Designing a nanobody against a thioredoxin-like fold protein

The target is a thioredoxin-like fold domain-containing protein from unclassified Planctomycetota.

Target sequence: MTVAIFGKEDCQICKAARKKIAFFLGKWGLSGKVATKFYDMSTVDGMAEGAFHDVLEIPTTIIFAGEKSLARWEGKLPPSSELGAHLQNSLK

Starting nanobody, numbered sequentially along the chain: QVQLQESGGGLVQAGGSLRLSCAASGTSISDYGMGWYRQAPGKERELVAGINIGGKPVYADSVKSRFTISRDNAKNTVYLQMNSLKPEDTAVYYCAARRRRRLGWRYWGQGTQVTVSS

In silico complex, binder last:
Amino acid sequence: MTVAIFGKEDCQICKAARKKIAFFLGKWGLSGKVATKFYDMSTVDGMAEGAFHDVLEIPTTIIFAGEKSLARWEGKLPPSSELGAHLQNSLK
Amino acid sequence: QVQLQESGGGLVQAGGSLRLSCAASGTSISDYGMGWYRQAPGKERELVAGINIGGKPVYADSVKSRFTISRDNAKNTVYLQMNSLKPEDTAVYYCAARRRRRLGWRYWGQGTQVTVSS
């Protein structure tokens, strides 16, 4: 299971999203079970990844379970209740 | 089982043009994002161009305006038109495919050599 974050290094809201996700993964004991990945939209690889997922706003957060997307939040931080619902329930 | 086969590579002089083709078999590419990567000797593989299911392209800055990626879902083929070629474009070019809403590239071709002489 992977939490993908699309953003830029100089984007403060993107930094906040990364910190929030890391905090709640730690709080829920999922840091070793759920991977996080940051896609830097200022790089060609990050822009390509974003284009393939139709990312039009940053930050955008997508939860993947293998090949499936479970949840997506565009232009905002994921609410902690929704984040928990997908991450804690999907692992059981 | 999806297979990707590149063709159209070769030797060309600087300023010339080549058109690469990537023919897919085993599935329809209509559900896939497609891309072209290249790898020069001693360098890491880098994205050259990508095109999503809806046909929206993205390009590396080094090839922007010179290269054009396109897809023909009816022929199950993706193209890379390379114009104004430079010696630094010399590399093995790989076609790759991925499903929408998935991480990473799922299928890769074996590559086709492009050599640009000065």
């Amino acid at each position: 299971m992977t939490v993908a974050i699309f953003g830029k290094e100089d984007c403060q809201i993107c930094k906040a999203a990364r910190k929030k996700i890391a905090f709640f993964l730690g709080k829920w004991g999922l840091s070793g079970k759920v991977a996080t990945k940051f896609y830097d939209m200022s790089t060609v690889d990050g822009m390509a990844e974003g284009a393939f997922h139709d990312v039009l706003e940053i930050p955008t957060t997508i939860i993947f379970a293998g090949e499936k997307s479970l949840a997506r939040w565009e232009g905002k931080l994921p609410p902690s209740s929704e984040l928990g619902a997908h991450l804690q329930n999907s692992l059981k | 089982q999806v297979q990707l086969q590149e063709s159209g590579g070769g030797l060309v002089q600087a300023g010339g043009s080549l058109r690469l083709s990537c023919a897919a078999s085993g599935t329809s590419i209509s559900d896939y994002g497609m891309g072209w990567y290249r790898q020069a000797p001693g360098k890491e593989r880098e994205l050259v161009a990508g095109i999503n299911i809806g046909g929206k392209p993205v390009y590396a800055d080094s090839v922007k305006s010179r290269f054009t990626i396109s897809r023909d879902n009816a022929k199950n083929t993706v193209y890379l038109q390379m114009n104004s070629l430079k010696p630094e474009d010399t590399a093995v070019y790989y076609c790759a495919a991925r499903r929408r809403r998935r991480l990473g590239w799922r299928y890769w071709g074996q590559g086709t050599q492009v050599t640009v002489s000065s």

Every structure and binding outcome here is computed rather than measured.

1. The first candidate changes the binder's CDR3 with R100Y, R102D, L103R and R106V. R100 forms a salt bridge with target D54, R102 and R106 pair with target E67, and L103 rests against target T2, Y39 and F64. As long as these changes are included, the binder is predicted to underperform the starting design. No reliable pose emerges. Removing arginines from acidic partners and putting a charge against aromatic rings are both plausible costs.

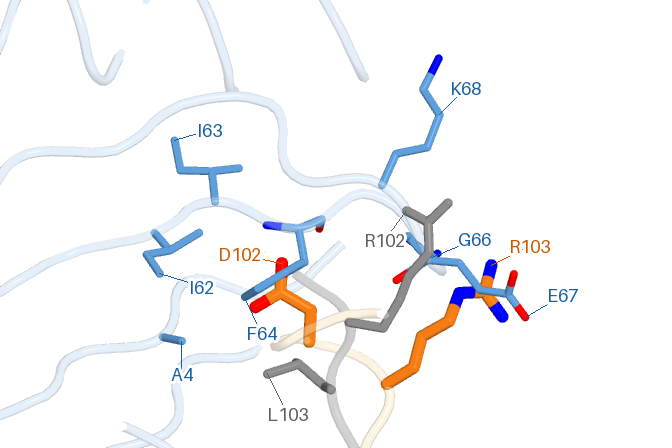
R102D and L103R overlaid on the earlier pose, with old side chains in gray, new ones in orange and target residues, including A4, F64 and E67, in blue. These views use one predicted model apiece and draw its polar contacts as dashes; some don't hold up in repeat predictions, and the text doesn't count them.

2. Next come R98W, R102Q and L103S. Binder R98 pairs with target E49, lies against F52 and hydrogen-bonds to H53, while binder R102 holds target E67 and binder L103 covers the Y39 and F64 patch. With these in place, the target is expected to be engaged worse than by the starting design. The binder's placement is uncertain, but two charge pairs become impossible, and serine is probably too small and polar to replace leucine.

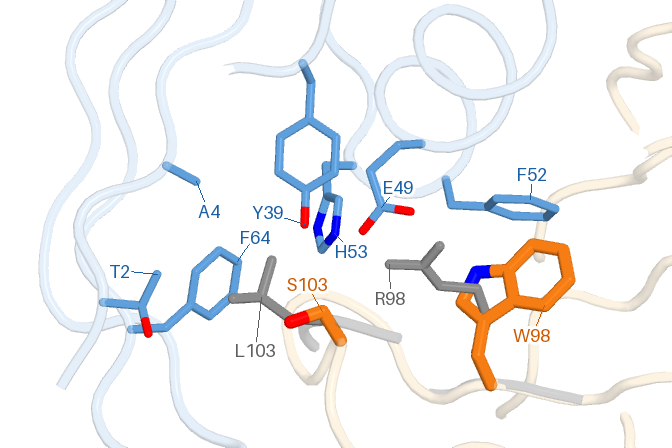
L103S and R98W overlaid on the earlier pose, near target Y39, E49, F52 and F64.

3. This candidate combines I51F and Y59W in CDR2 with R100T and R106L in CDR3. I51 and Y59 only graze target F52 and V44, respectively, and the arginines pair with target D54 and E67. Evaluated for its effect on binding, the set draws an unfavorable prediction. There is no dependable pose, so lost charge attraction and added CDR2 bulk both remain possible causes.

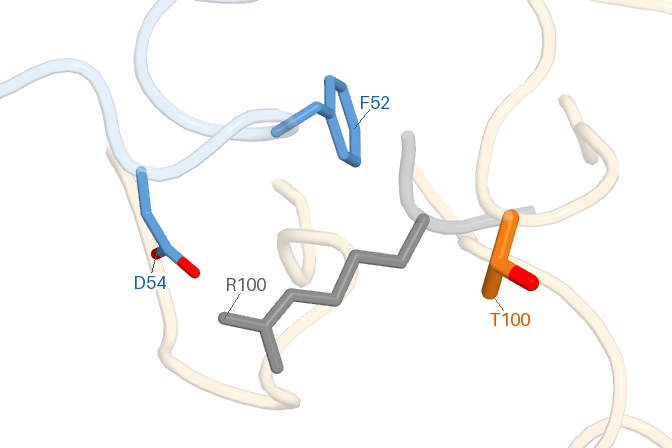
R100T beside target F52 and D54.

4. The changes here are G50Q, N52P, Y59L and L103K. Binder N52 leans on target F52 and hydrogen-bonds to target D54, while binder G50 and Y59 make only glancing contact and L103 covers the aromatic patch. Carrying all four, the binder is predicted to fall short of the starting design. Its contacts cannot be assigned, though proline lacks asparagine's hydrogen-bonding amide and lysine may suit the patch poorly.

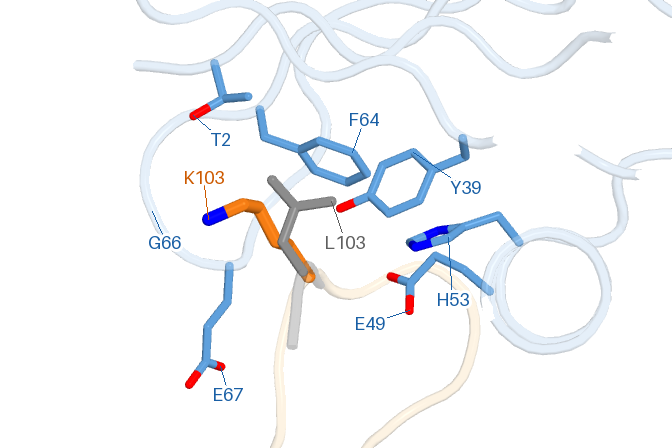
L103K among target residues including T2, Y39, E49 and F64.

5. I51L, Y59G, R101K and G104T are tried together. Binder I51, Y59 and G104 brush target F52, V44 and E49, respectively, and binder R101 sits near the like charge of target R72. With these changes, modelled engagement is worse than for the starting design, which remains the best design so far. No clear pose explains why. Lysine keeps the positive charge, and adding or removing glycines may alter the loop shapes.

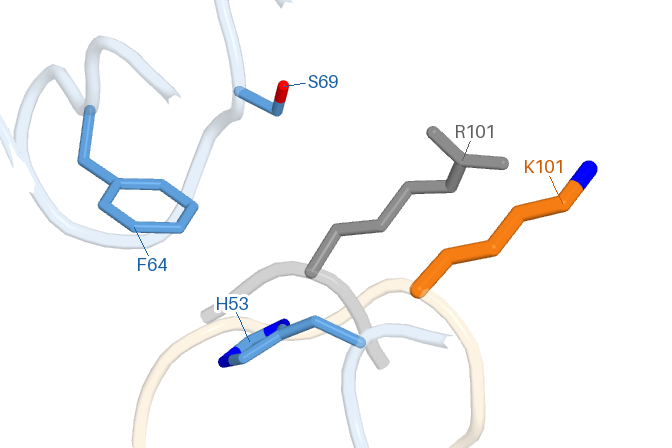
R101K with target H53, F64 and S69.

6. The next candidate carries I51R, G104S and R106A, replacing two residues that skim target F52 and E49 and one that pairs with target E67. The set is assessed for binding, and the computed call is neutral, so it is not kept. Binder R51 still only skims F52, and A106 has no stable partner. S104 hydrogen-bonds to E67 through backbone and side chain, and binder R101 gains contacts with target F52, H53 and D54. However, binder R102 loses its salt bridge, L47 leaves target V44, and L103 leaves target Y39. The gains and losses appear to cancel.

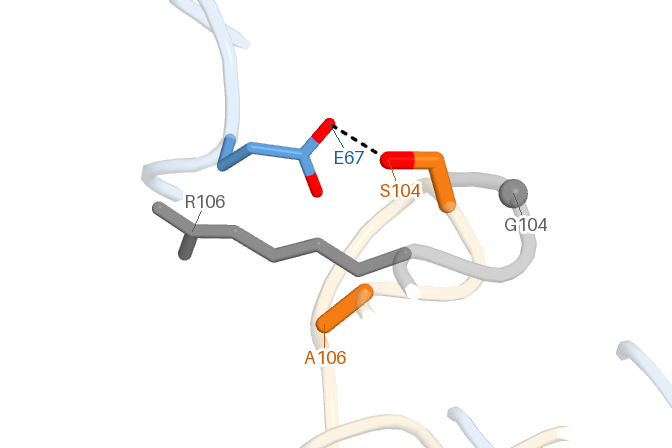
G104S and R106A with target E67.

7. G33H in CDR1 joins R98Q and R101G. G33 scarcely reaches target F52, R98 contacts target E49, F52 and H53, and R101 lies near target R72. As long as this trio is included, the binder is predicted to outbind the starting design, and it becomes the best design so far. H33 now lies against target F52, Q98 hydrogen-bonds to target E49, and L103 adds contacts with target A4 and E49, although binder R100 loses its salt bridge. Better coverage of the F52 ring and relief of charge repulsion may both help, but no single change can be credited.

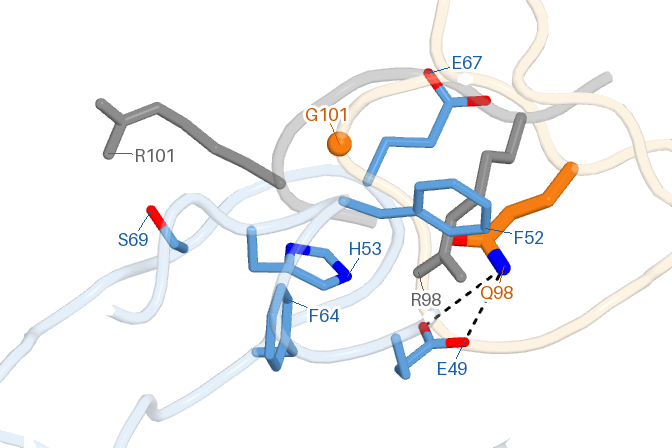
R101G and R98Q with target residues including E49, F52, H53 and E67.

8. The single change R99D replaces a binder arginine that, in the updated design, forms a salt bridge with target E67. With R99D in place, the target is expected to be engaged worse than by the best design so far. The aspartate sits close to E67, so attraction has probably turned into repulsion between two carboxylates.

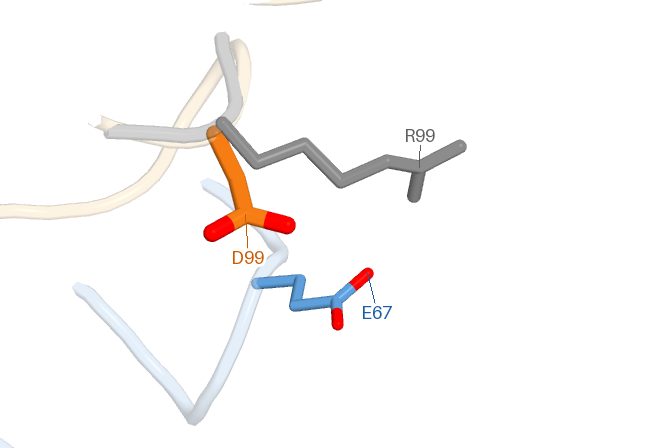
R99D beside target E67.

9. This candidate makes N52F, G104Y and W105V. Binder N52 and W105 both press against target F52, and the backbone of binder G104 hydrogen-bonds to target E49. The predicted effect on binding is strongly unfavorable, and no credible pose is found. Valine offers much less surface than tryptophan, and a tyrosine may not fit where glycine brings the backbone close to the target, but these effects cannot be separated.

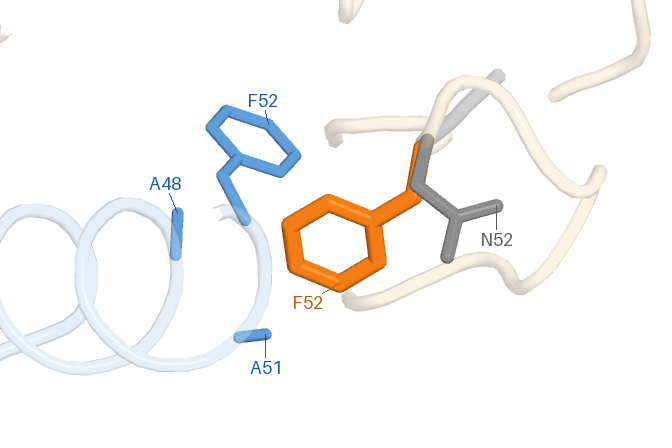
Binder N52F overlaid on the earlier pose, with target A48, A51 and F52.

10. Q98M alone replaces the binder glutamine that hydrogen-bonds to target E49. With this change included, the binder is predicted to underperform the best design so far by a wide margin. It cannot be placed with confidence, yet the comparison is instructive. Methionine is about the size of glutamine but has no side-chain hydrogen-bond donor, which suggests that E49 needs a polar partner here, as both glutamine and the original arginine provide.

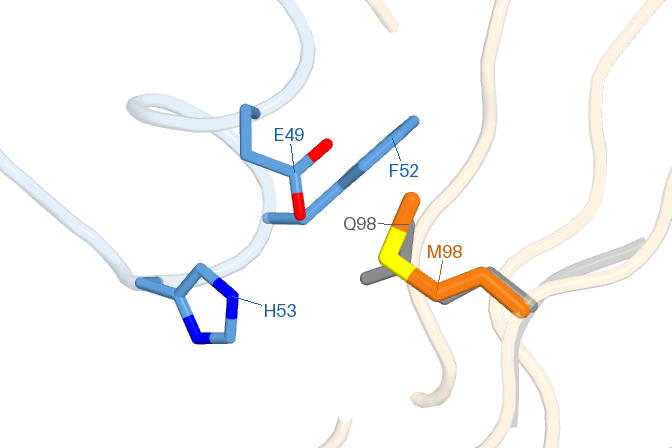
Q98M with target E49, F52 and H53.

11. Y59W, Q98Y, R102L and G104K come next. Y59 lightly touches target V44 and M47, Q98 and G104 hydrogen-bond to target E49, and R102 engages target H53 and E67. With these in place, modelled engagement is far worse than for the best design so far. The pose is unresolved, but disturbing the partners of both glutamates at once is a likely cause. Tyrosine can donate a hydrogen bond, though its rigid ring may not reproduce glutamine's geometry.

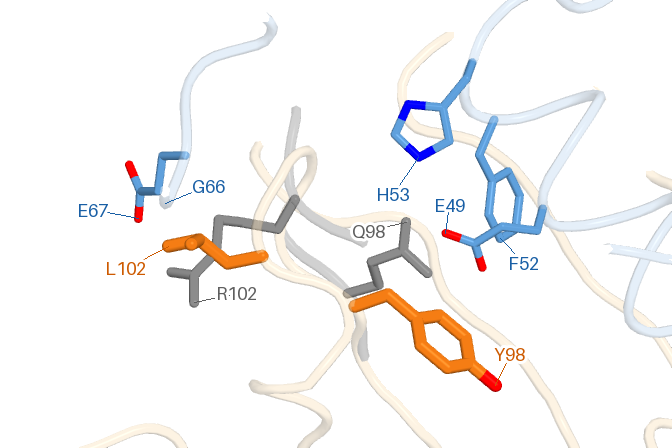
R102L and Q98Y overlaid on the earlier pose, near target E49, F52, H53 and E67.

12. M34F changes a CDR1 residue that hardly touches target F52. It is evaluated for its effect on binding, and the computed call is favorable, so M34F is carried forward. F34 is just as marginal at the interface, so contacts do not explain the gain. This position usually points into the nanobody's core, and the ring might steady the loop bearing H33.

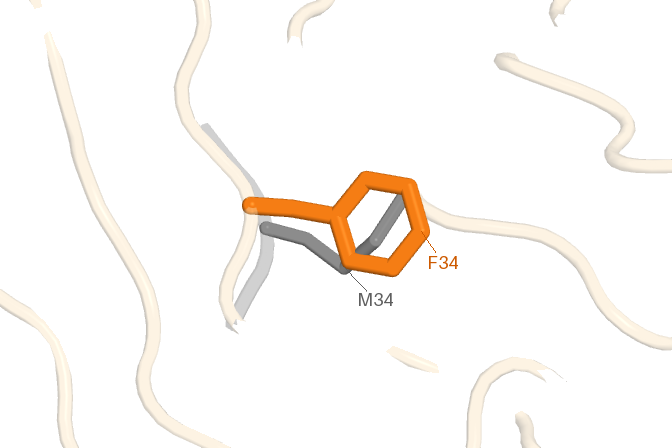
M34F, with no target residue close enough to be drawn.

13. G54R, K56I, P57A and R106S alter binder residues that have no lasting target contact at this stage. As long as they are included, the binder is expected to outbind the best design so far, and all four are kept. Binder R54 forms a salt bridge with target D54, while the other three stay disengaged. Binder N52 gains a hydrogen bond to the backbone of target A51, and binder V58 now reaches target M47. The new charge pair is an appealing explanation, though a subtly reshaped CDR2 could also contribute.

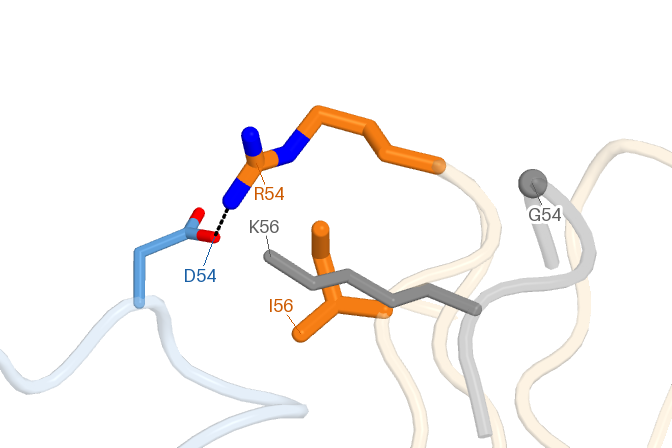
Binder G54R and K56I with target D54.

14. The following candidate has V58P, Y59F and W105M. V58 rests on target M47 and A48, Y59 grazes target V44 and M47, and W105 lies against target F52. With these in place, predicted engagement is worse than for the best design so far. Each new residue keeps the same partners, so the contacts give no clear reason. Methionine may cover F52 less well than a broad indole ring, or proline may strain the backbone.

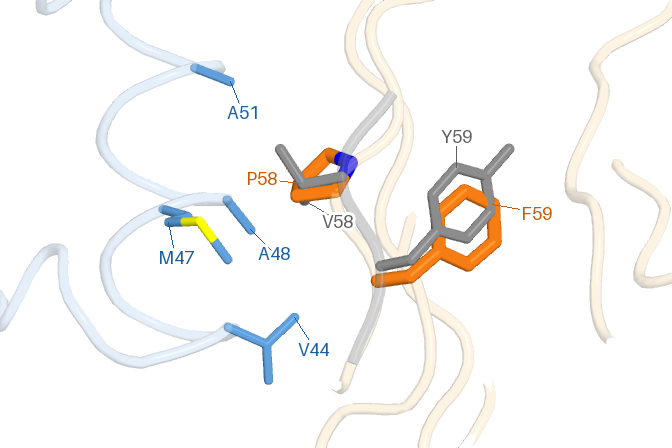
V58P and Y59F with target V44, M47, A48 and A51.

15. L103I swaps in an isomer of the binder leucine that nestles among target T2, A4, Y39, E49 and F64. Assessed for binding, the change is predicted to be unfavorable. Isoleucine keeps target Y39, E49 and F64 and adds H53, but loses T2 and A4. Branching nearer the backbone probably fills this hollow less well, so shape seems to matter as well as hydrophobicity.

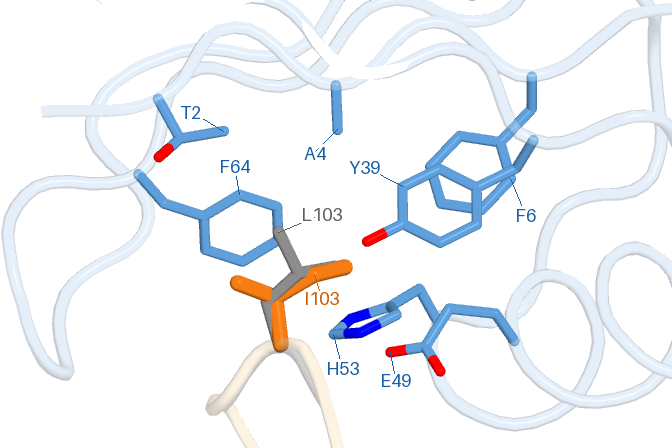
L103I among target residues including T2, A4, Y39, H53 and F64.

16. H33Y, R102Y and L103F are made together. H33 lies against target F52 and hydrogen-bonds to its backbone, R102 holds target H53 and E67, and L103 fills the hollow by target Y39 and F64. With all three included, the binder is expected to fall far behind the best design so far. No trustworthy pose results. The bulky rings may crowd the interface, and tyrosine cannot supply the salt bridge to E67.

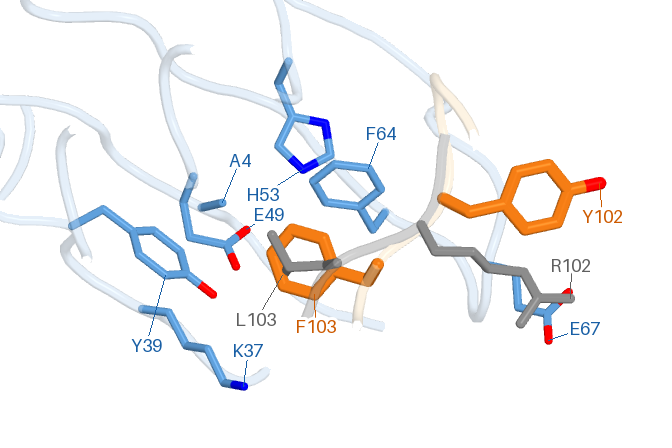
L103F and R102Y with target residues including Y39, H53, F64 and E67.

17. H33R, N52R and R102N replace two binder residues that flank target F52 and hydrogen-bond to the nearby backbone, along with the arginine paired with target E67. With these in place, the target is predicted to be engaged far worse than by the best design so far. The new contacts are unknown, but long arginines may not fit around F52, and asparagine is short and uncharged as a partner for E67.

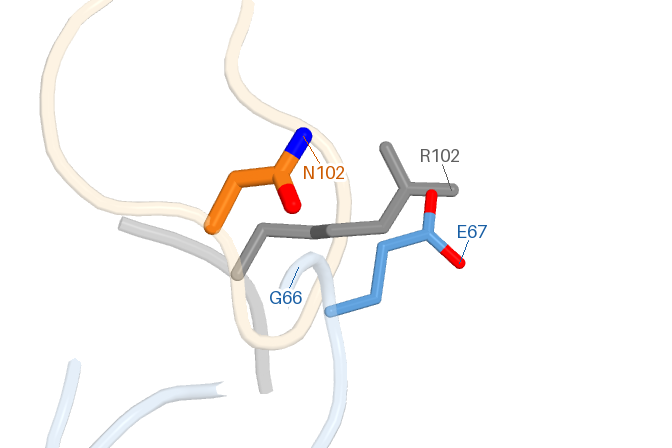
R102N with target G66 and E67.

The best design overall is candidate 13, which carries G33H, M34F, G54R, K56I, P57A, R98Q, R101G and R106S. It is predicted to bind far better than the starting design, with moderate confidence in the modelled interface.

Final sequence: QVQLQESGGGLVQAGGSLRLSCAASGTSISDYHFGWYRQAPGKERELVAGINIRGIAVYADSVKSRFTISRDNAKNTVYLQMNSLKPEDTAVYYCAAQRRGRLGWSYWGQGTQVTVSS

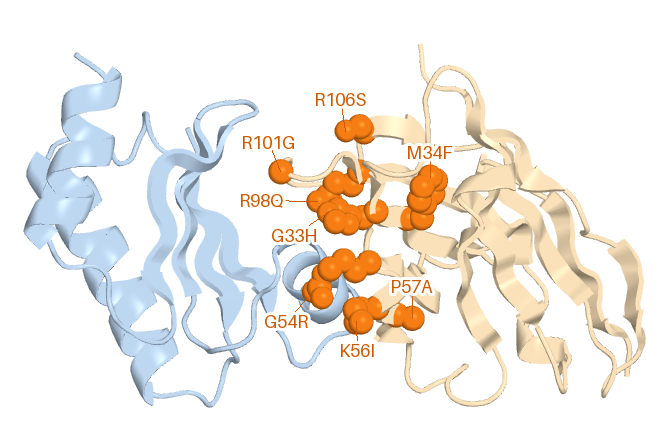
The whole final complex, with the target in pale blue, the binder in pale orange and side chains that differ from the start as orange spheres.

The predictions favor a binder that surrounds target F52 with H33, N52 and W105, combining a broad aromatic surface with compact polar side chains that bond to the target's backbone. They favor leucine at binder position 103, in the hollow lined by target T2, A4, Y39 and F64. The binder's nonpolar L47, V58 and A60 cover the target helix at V44, M47 and A48, and binder Y37 hydrogen-bonds to target D45.

The other acidic residues at this site also appear to want complementary partners. Target E49 takes hydrogen bonds from binder Q98 and the G104 backbone, target E67 pairs with binder R102, and target D54 pairs with binder R54. Phenylalanine is preferred at binder position 34 despite making little contact.

The clearest things to avoid, each tested alone, are nonpolar methionine at binder position 98, an acid at 99 and isoleucine at 103. Grouped changes argue more tentatively against bulkier replacements for H33, N52 and G104, and against giving up R102.